# Mutating a minibinder against a DUF6188 family protein

The target is a DUF6188 family protein from Brevundimonas sp., possibly just one domain of it.

Target sequence: MDDLALAFEAAIVGRSCRVERREADWAFDLRDNVGLAVGCHWRLVSAHGIALTDEDDGQGFGLPEPVDAEANANNLLAGATVSSATVDRVTADLCLRFSNGLRLDLLNNSAGYECWQGSFNQDGKAVTIIATGAVASPASECRLWDEGRR

Starting 91-residue binder: QRRVRLPPPIQDIVKEIREILNNHAKDFTEIAEKIDELLEEYDVDDYKIMRSEDGNEIIITIEFDDGTVYTMMFSKEGGRWRLRALIREQN

Predicted complex (target, then binder):
Amino acid sequence: MDDLALAFEAAIVGRSCRVERREADWAFDLRDNVGLAVGCHWRLVSAHGIALTDEDDGQGFGLPEPVDAEANANNLLAGATVSSATVDRVTADLCLRFSNGLRLDLLNNSAGYECWQGSFNQDGKAVTIIATGAVASPASECRLWDEGRR
Amino acid sequence: QRRVRLPPPIQDIVKEIREILNNHAKDFTEIAEKIDELLEEYDVDDYKIMRSEDGNEIIITIEFDDGTVYTMMFSKEGGRWRLRALIREQN
């Protein structure tokens, strides 16, 4: 996990980000099969405070129109690229810092269910790391137990 | 929308494997047998199950007949099995 988390952190630096509201989660597309699928809480933070969260989507707040979090996130992230990424080694929370000074936090909200996934490419393979409110130890030494051909 | 969804068919396979692991964790022979039975329902060419010496990590590699290979890495923490990584190789 530490090696995969480090590889993921490195793979997303320099990438732009597009946000899509999906039926059951949020997609943060960093292109070339690199991205995030987020079922936990997320927030965009500026120097002036929280700029936008997933829970703001559809909220009125006394505005002329309800918040469109997809559109607002894309406006906030327009032209920005990821400058750094950190997976918290205790909680698996993700912190992305962007070139325009924004920060995206993914906040795990379960002790056992998948909260977010990070997809990237490593050595010609598509890899997905999966956050569950903790960072699991990597498998270090495993032996063949069973196999089958169909 | 509390959980991240995996692509089909792998989403269904992961769900069923997690249930097998969490319901039958005492007997690896039974676990392997149930995974073999499960995979008969899919277009799987080959599979491989690997276990760490302490029994707390299981790696399952599945090759489909179209050449797609998935590697699932499960870890047991707090008495429950969690999927911690999924690797897809496209040939």

The site centers on two target strands, Lys125–Ile130 and Cys142–Gly148, and the loops nearby. All structures and binding outcomes here are computed, not measured. Mutations are always in the binder, and each mutant is built on the best design so far, the reference.

## Arg5Lys, Ile49Pro, Arg51Ser, Arg82Glu

Binder Ile49 and Arg51 pair with the target's Arg143–Asp146 backbone. Binder Arg5 hydrogen-bonds to target Gln117, and Arg82 to target Ala111 and Thr132. Following these mutations, predicted binding is greatly reduced. No reliable complex emerges. Proline lacks a backbone NH and could break the strand pairing.

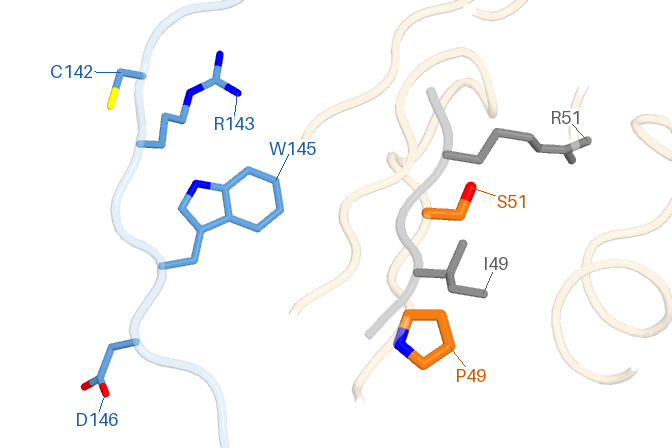
Ile49Pro and Arg51Ser (old side chains gray, new orange) beside target Arg143, Trp145 and Asp146 (blue). In every panel, a dashed line is a polar contact in that particular model; some don't hold up in repeat predictions, and the text doesn't count them.

## Arg2Leu, Asp45Leu, Glu77Ile

Binder Arg2 grazes target Gly39 and Glu114, Asp45 pairs with target Arg150, and Glu77 touches target Ala136. This mutant is predicted to be much the stronger binder and becomes the reference. Leu2 settles against target Gly39, Glu114 and Cys115, Leu45 keeps the pairing, and Ile77 makes only light contact. Nonpolar side chains may be cheaper to bury here.

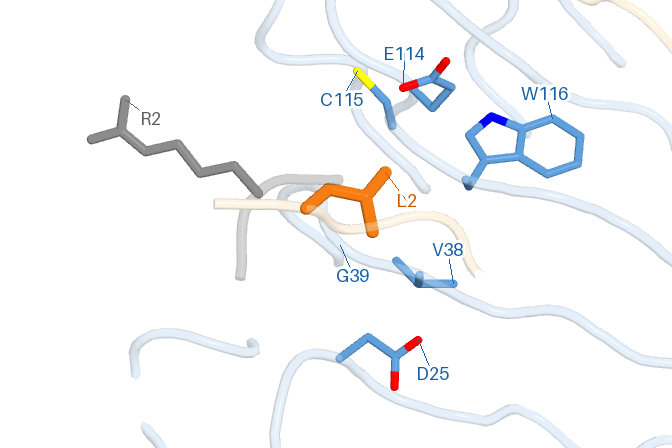
Arg2Leu beside target Gly39, Glu114 and Cys115.

## Met50Leu, Glu57Asn, Leu83Ile

Binder Met50 lies across target Cys142–Leu144, Glu57 against target Ala139, and Leu83 against target Ile130. The mutant is predicted to bind more favorably than the reference, so it is carried forward. Leu50 retains target Arg143 and Leu144, Ile83 keeps its partner, and Asn57 loosens its contact. Isoleucine's preference for strands may help.

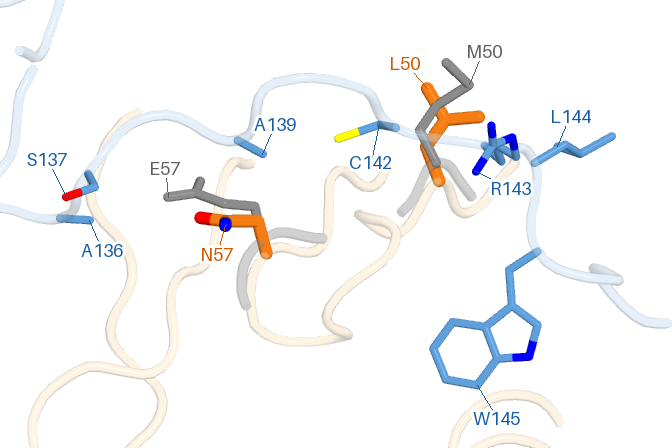
Met50Leu and Glu57Asn near target Ala139 and Cys142–Leu144.

## Arg5Gly, Met73Phe, Ile83Leu

Binder Arg5's backbone bonds to target Gln117, Met73 skims target Leu4, and Ile83 meets target Ile130. These mutations are predicted to reduce affinity. Phe73 reaches target Met1 and Leu83 holds its contact, but Gly5 loses the hydrogen bond, perhaps through added flexibility.

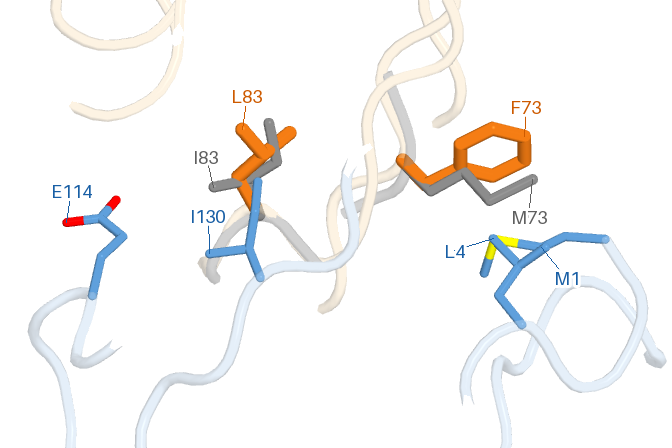
Ile83Leu and Met73Phe with target Met1, Leu4 and Ile130.

## Phe28Pro, Ile31Arg, Arg88Pro

Binder Phe28 rests on target Trp145, Arg88 pairs with target Ala126, and Ile31 has no stable target partner. After these mutations, modelled binding drops sharply. The binder cannot be placed with confidence, plausibly because the prolines disrupt a helix and a pairing strand.

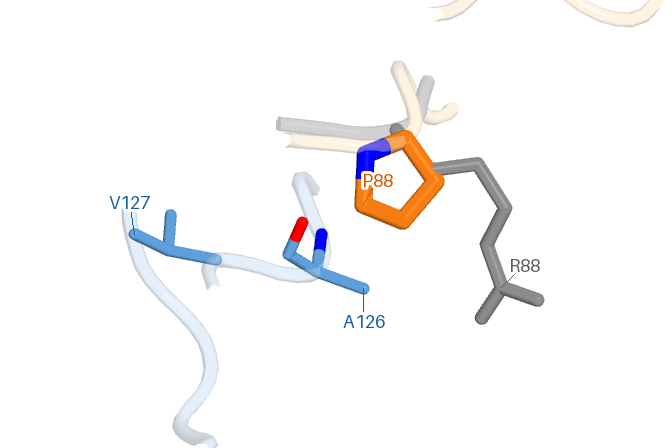
Arg88Pro overlaid on the reference pose, near target Ala126 and Val127.

## Leu45Phe, Tyr47Val, Lys48Phe

Binder Tyr47 touches target Arg150 and Lys48 target Leu144, while Leu45 currently lacks a lasting contact. The mutant is expected to be the weaker binder. Val47 meets target Arg149, and both phenylalanines only brush the target, suggesting that their bulk buys little packing.

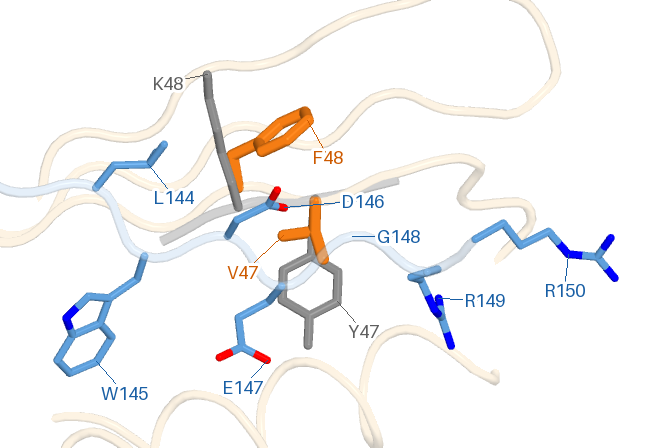
Tyr47Val and Lys48Phe along target Leu144–Arg150.

## Ile49Gln, Arg82Glu, Ile87Phe

Binder Ile49 pairs with target Trp145, Arg82 bonds to the backbone of target Ala111 and Thr132, and Ile87 contacts target Lys125 and Val127. The mutant is predicted to bind far less favorably and finds no dependable pose. Arg82Glu is one suspect, since glutamate cannot donate hydrogen bonds to backbone carbonyls.

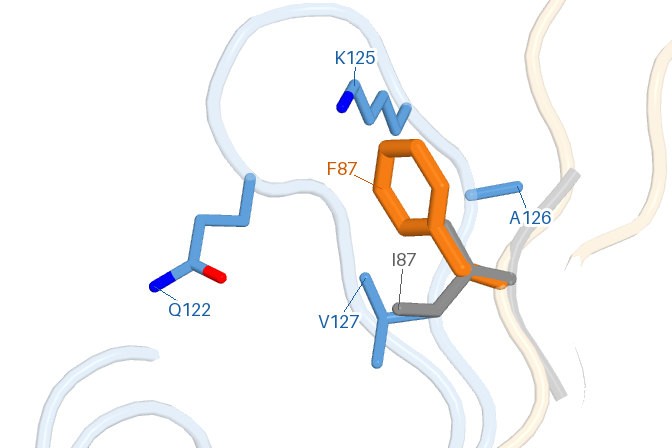
Ile87Phe overlaid on the reference pose, near target Lys125 and Val127.

## Arg18Gln, Ile49His, Arg84Met

Binder Arg18 forms a salt bridge with target Glu114, while Ile49 and Arg84 pair with target Trp145 and Ile130. These mutations are predicted to preserve affinity, and the reference stays. Both pairings survive. Met84 adds packing against target Val135 and Ala136, possibly offsetting the lost salt bridge.

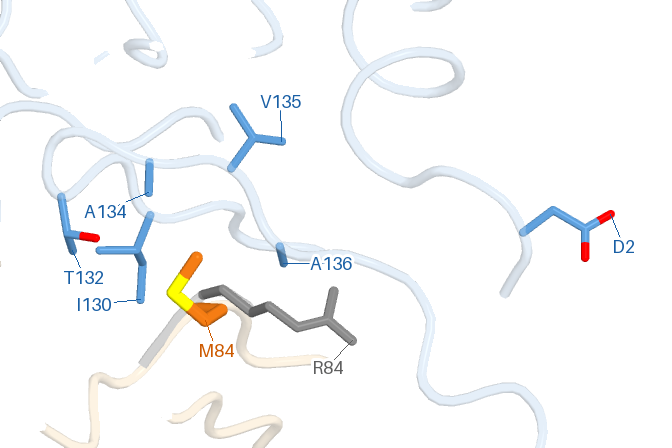
Arg84Met with target Ile130, Val135 and Ala136.

## Arg5Glu, Lys48Val, Arg82His, Glu89Asp

Binder Arg5 bonds to target Gln117, Lys48 touches target Leu144, Arg82 bonds to target Ala111 and Thr132, and Glu89 bridges to target Lys125. Following these mutations, predicted binding is essentially unaltered, and the reference stays. Those interactions weaken or vanish, but new hydrogen bonds from binder His82 and Gln1 to target Glu114 may compensate.

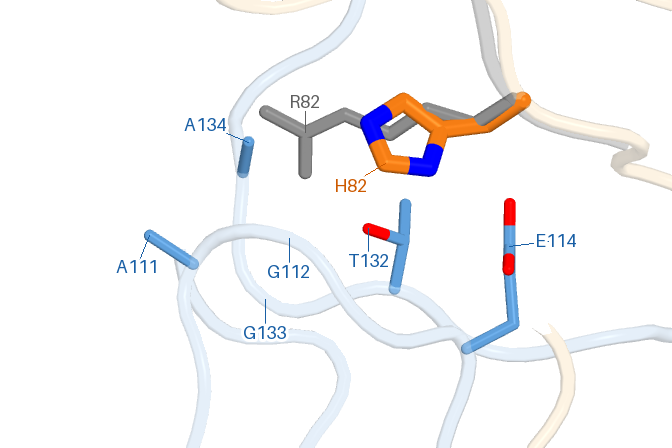
Arg82His among target Gly112, Glu114 and Thr132.

## Ile31Glu, Val44Asn, Ile87Leu

Of these binder residues, only Ile87 steadily touches the target, at Lys125 and Val127. The mutant is computed to be a far weaker binder. The pose shifts, and Leu87 keeps only target Val127. Polar residues at 31 and 44 might unsettle the binder's own fold.

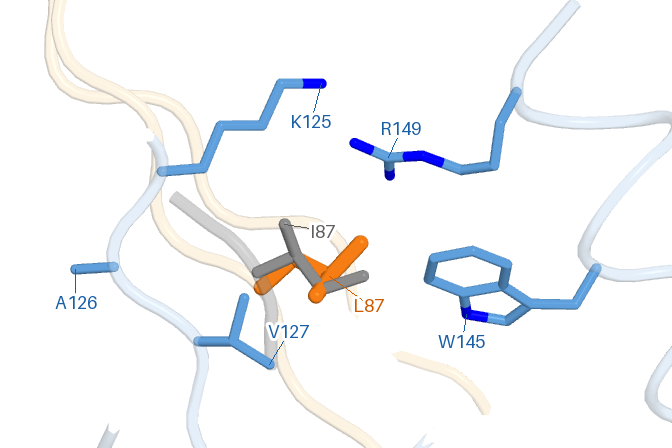
Ile87Leu beside target Lys125–Val127.

## Ala32Leu, Val44Ile, Arg51Leu, Arg84Leu

Binder Ala32 scarcely reaches target Trp145, Val44 has no steady contact, and Arg51 and Arg84 pair with target Arg143 and Ile130. This mutant is predicted to bind more favorably and becomes the reference. Leu32 covers target Trp145 and Asp146, both pairings persist, and binder Leu45 and Tyr47 gain backbone bonds to target Arg150 and Gly148. Better tryptophan burial and longer pairing may both contribute.

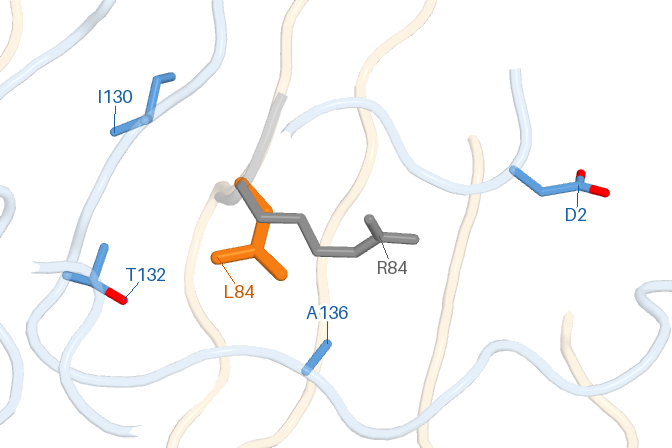
Arg84Leu near target Ile130, Thr132 and Ala136.

## Glu16Lys, Ala85Val, Leu86Ile

Binder Ala85 grazes target Leu4 and Thr128–Ile130, Leu86 pairs with target Thr128, and Glu16 has no regular partner. These mutations are predicted to reduce affinity. Val85 and Ile86 gain packing against target Leu4 and Ile130, but binder Arg3 and Arg5 lose hydrogen bonds, which may matter more.

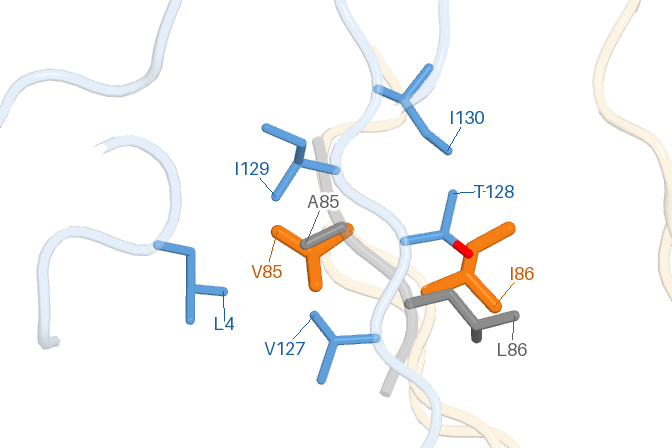
Leu86Ile and Ala85Val with target Leu4, Thr128 and Ile130.

## Glu40Arg, Leu45Ala, Leu86Ile

Binder Leu45 and Leu86 pair with target Arg150 and Thr128, while Glu40 makes no lasting contact. With these mutations, modelled binding is reduced. Ile86 again reaches target Ile130, but Ala45 loses its pairing, perhaps because alanine supports a strand poorly.

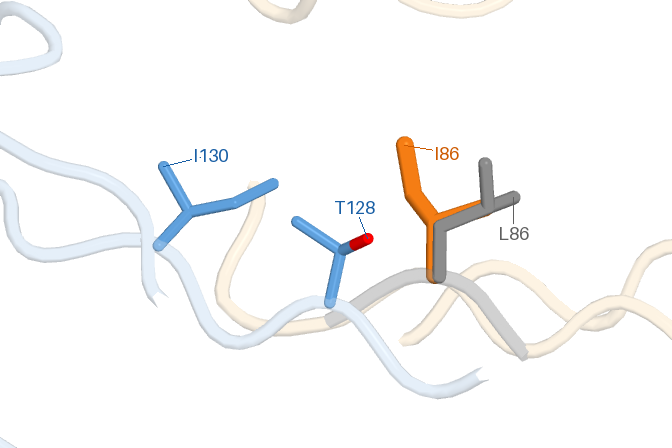
Leu86Ile beside target Thr128 and Ile130.

## Val4Ser, Arg18Lys, Leu50Glu, Glu53Asp

Binder Val4 nestles against target Glu114, Gln117 and Ile130, and Leu50 against target Cys142–Leu144. Binder Arg18 bridges to target Glu114, and Glu53 pairs with target Glu141. The mutant is predicted to be the weaker binder. Lys18 keeps its salt bridge and Asp53 gains one with target Arg143, apparently too little to repay the packing lost at 4 and 50.

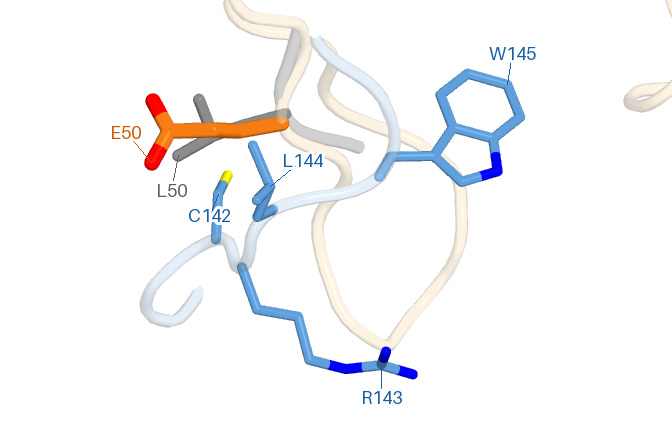
Leu50Glu against target Cys142–Trp145.

## Leu2Tyr, Tyr47Gln, Ile77Leu, Arg82Thr

Binder Leu2 now skims target Glu114, Tyr47 lies on target Glu147 and Gly148, Ile77 touches target Ala134 and Ala136, and Arg82 bonds to target Ala111 and Thr132. The mutant is computed to bind far less favorably. Tyr2 adds nothing, Gln47 loses packing and pairing, Leu77 releases target Ala136, and Thr82 makes neither hydrogen bond. These losses probably add up.

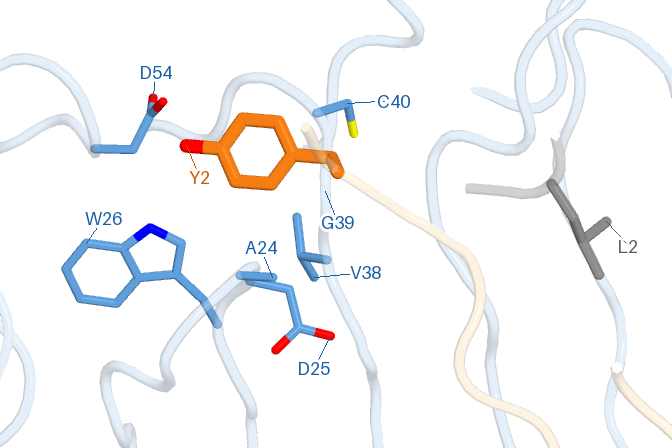
Leu2Tyr near target Asp25 and Gly39, with the reference overlaid on the mutant's pose.

## Leu2Tyr, Ile49Glu, Ile59Trp, Leu86Tyr

Binder Leu2 and Ile59 brush target Glu114 and Cys142. Ile49 pairs with target Trp145 and Asp146, and Leu86 with target Thr128. These mutations are predicted to reduce affinity. Tyr86 adds a hydrogen bond to target Thr128, but the other three make no steady contact. Target Asp146 may repel Glu49.

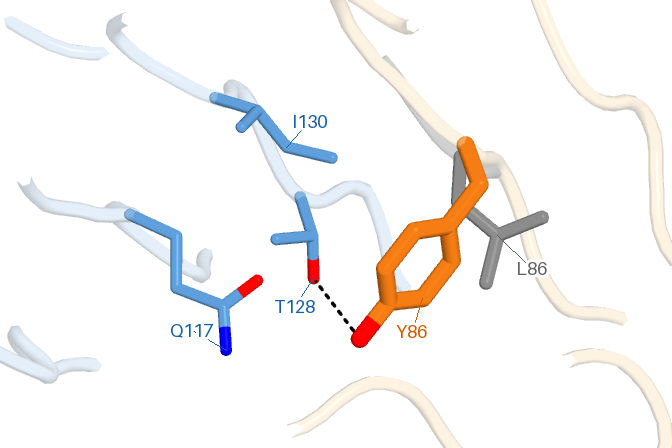
Leu86Tyr with target Gln117, Thr128 and Ile130.

## What the predictions favor

The best design carries Arg2Leu, Ala32Leu, Val44Ile, Asp45Leu, Met50Leu, Arg51Leu, Glu57Asn, Glu77Ile, Leu83Ile and Arg84Leu, and is predicted to bind far better than the start.

Final sequence: QLRVRLPPPIQDIVKEIREILNNHAKDFTEILEKIDELLEEYDILDYKILLSEDGNNIIITIEFDDGTVYTMMFSKIGGRWRILALIREQN

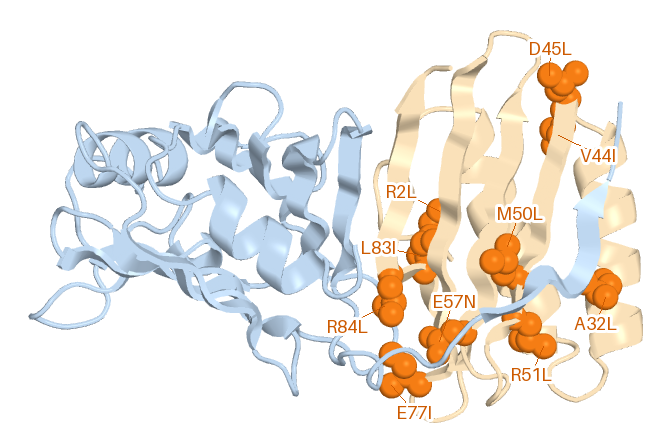
The final complex, with the target pale blue, the binder pale orange and mutated side chains as orange spheres.

Because the mutations come in groups, individual preferences are inferences. The predictions favor two binder strands pairing with the target backbone: positions 45–53 along target Glu141–Arg150, and 84–88 along target Ala126–Ile130. They also favor hydrophobic side chains, with binder Phe28, Leu32, Ile49 and Leu51 around target Trp145, Leu50 on target Leu144, Val4 and Ile83 on target Ile130, and Ile87 on target Val127. Binder position 47 appears to suit tyrosine, and 82 a hydrogen-bond donor with reach, arginine or possibly histidine.

The predictions disfavor mutants with proline in the pairing strands, glutamate at binder positions 49, 50 or 82, or polar residues at 31 and 44. Extra packing at 85 or 86 brings no predicted gain when the binder's N-terminal loop loses its hydrogen bonds to the target.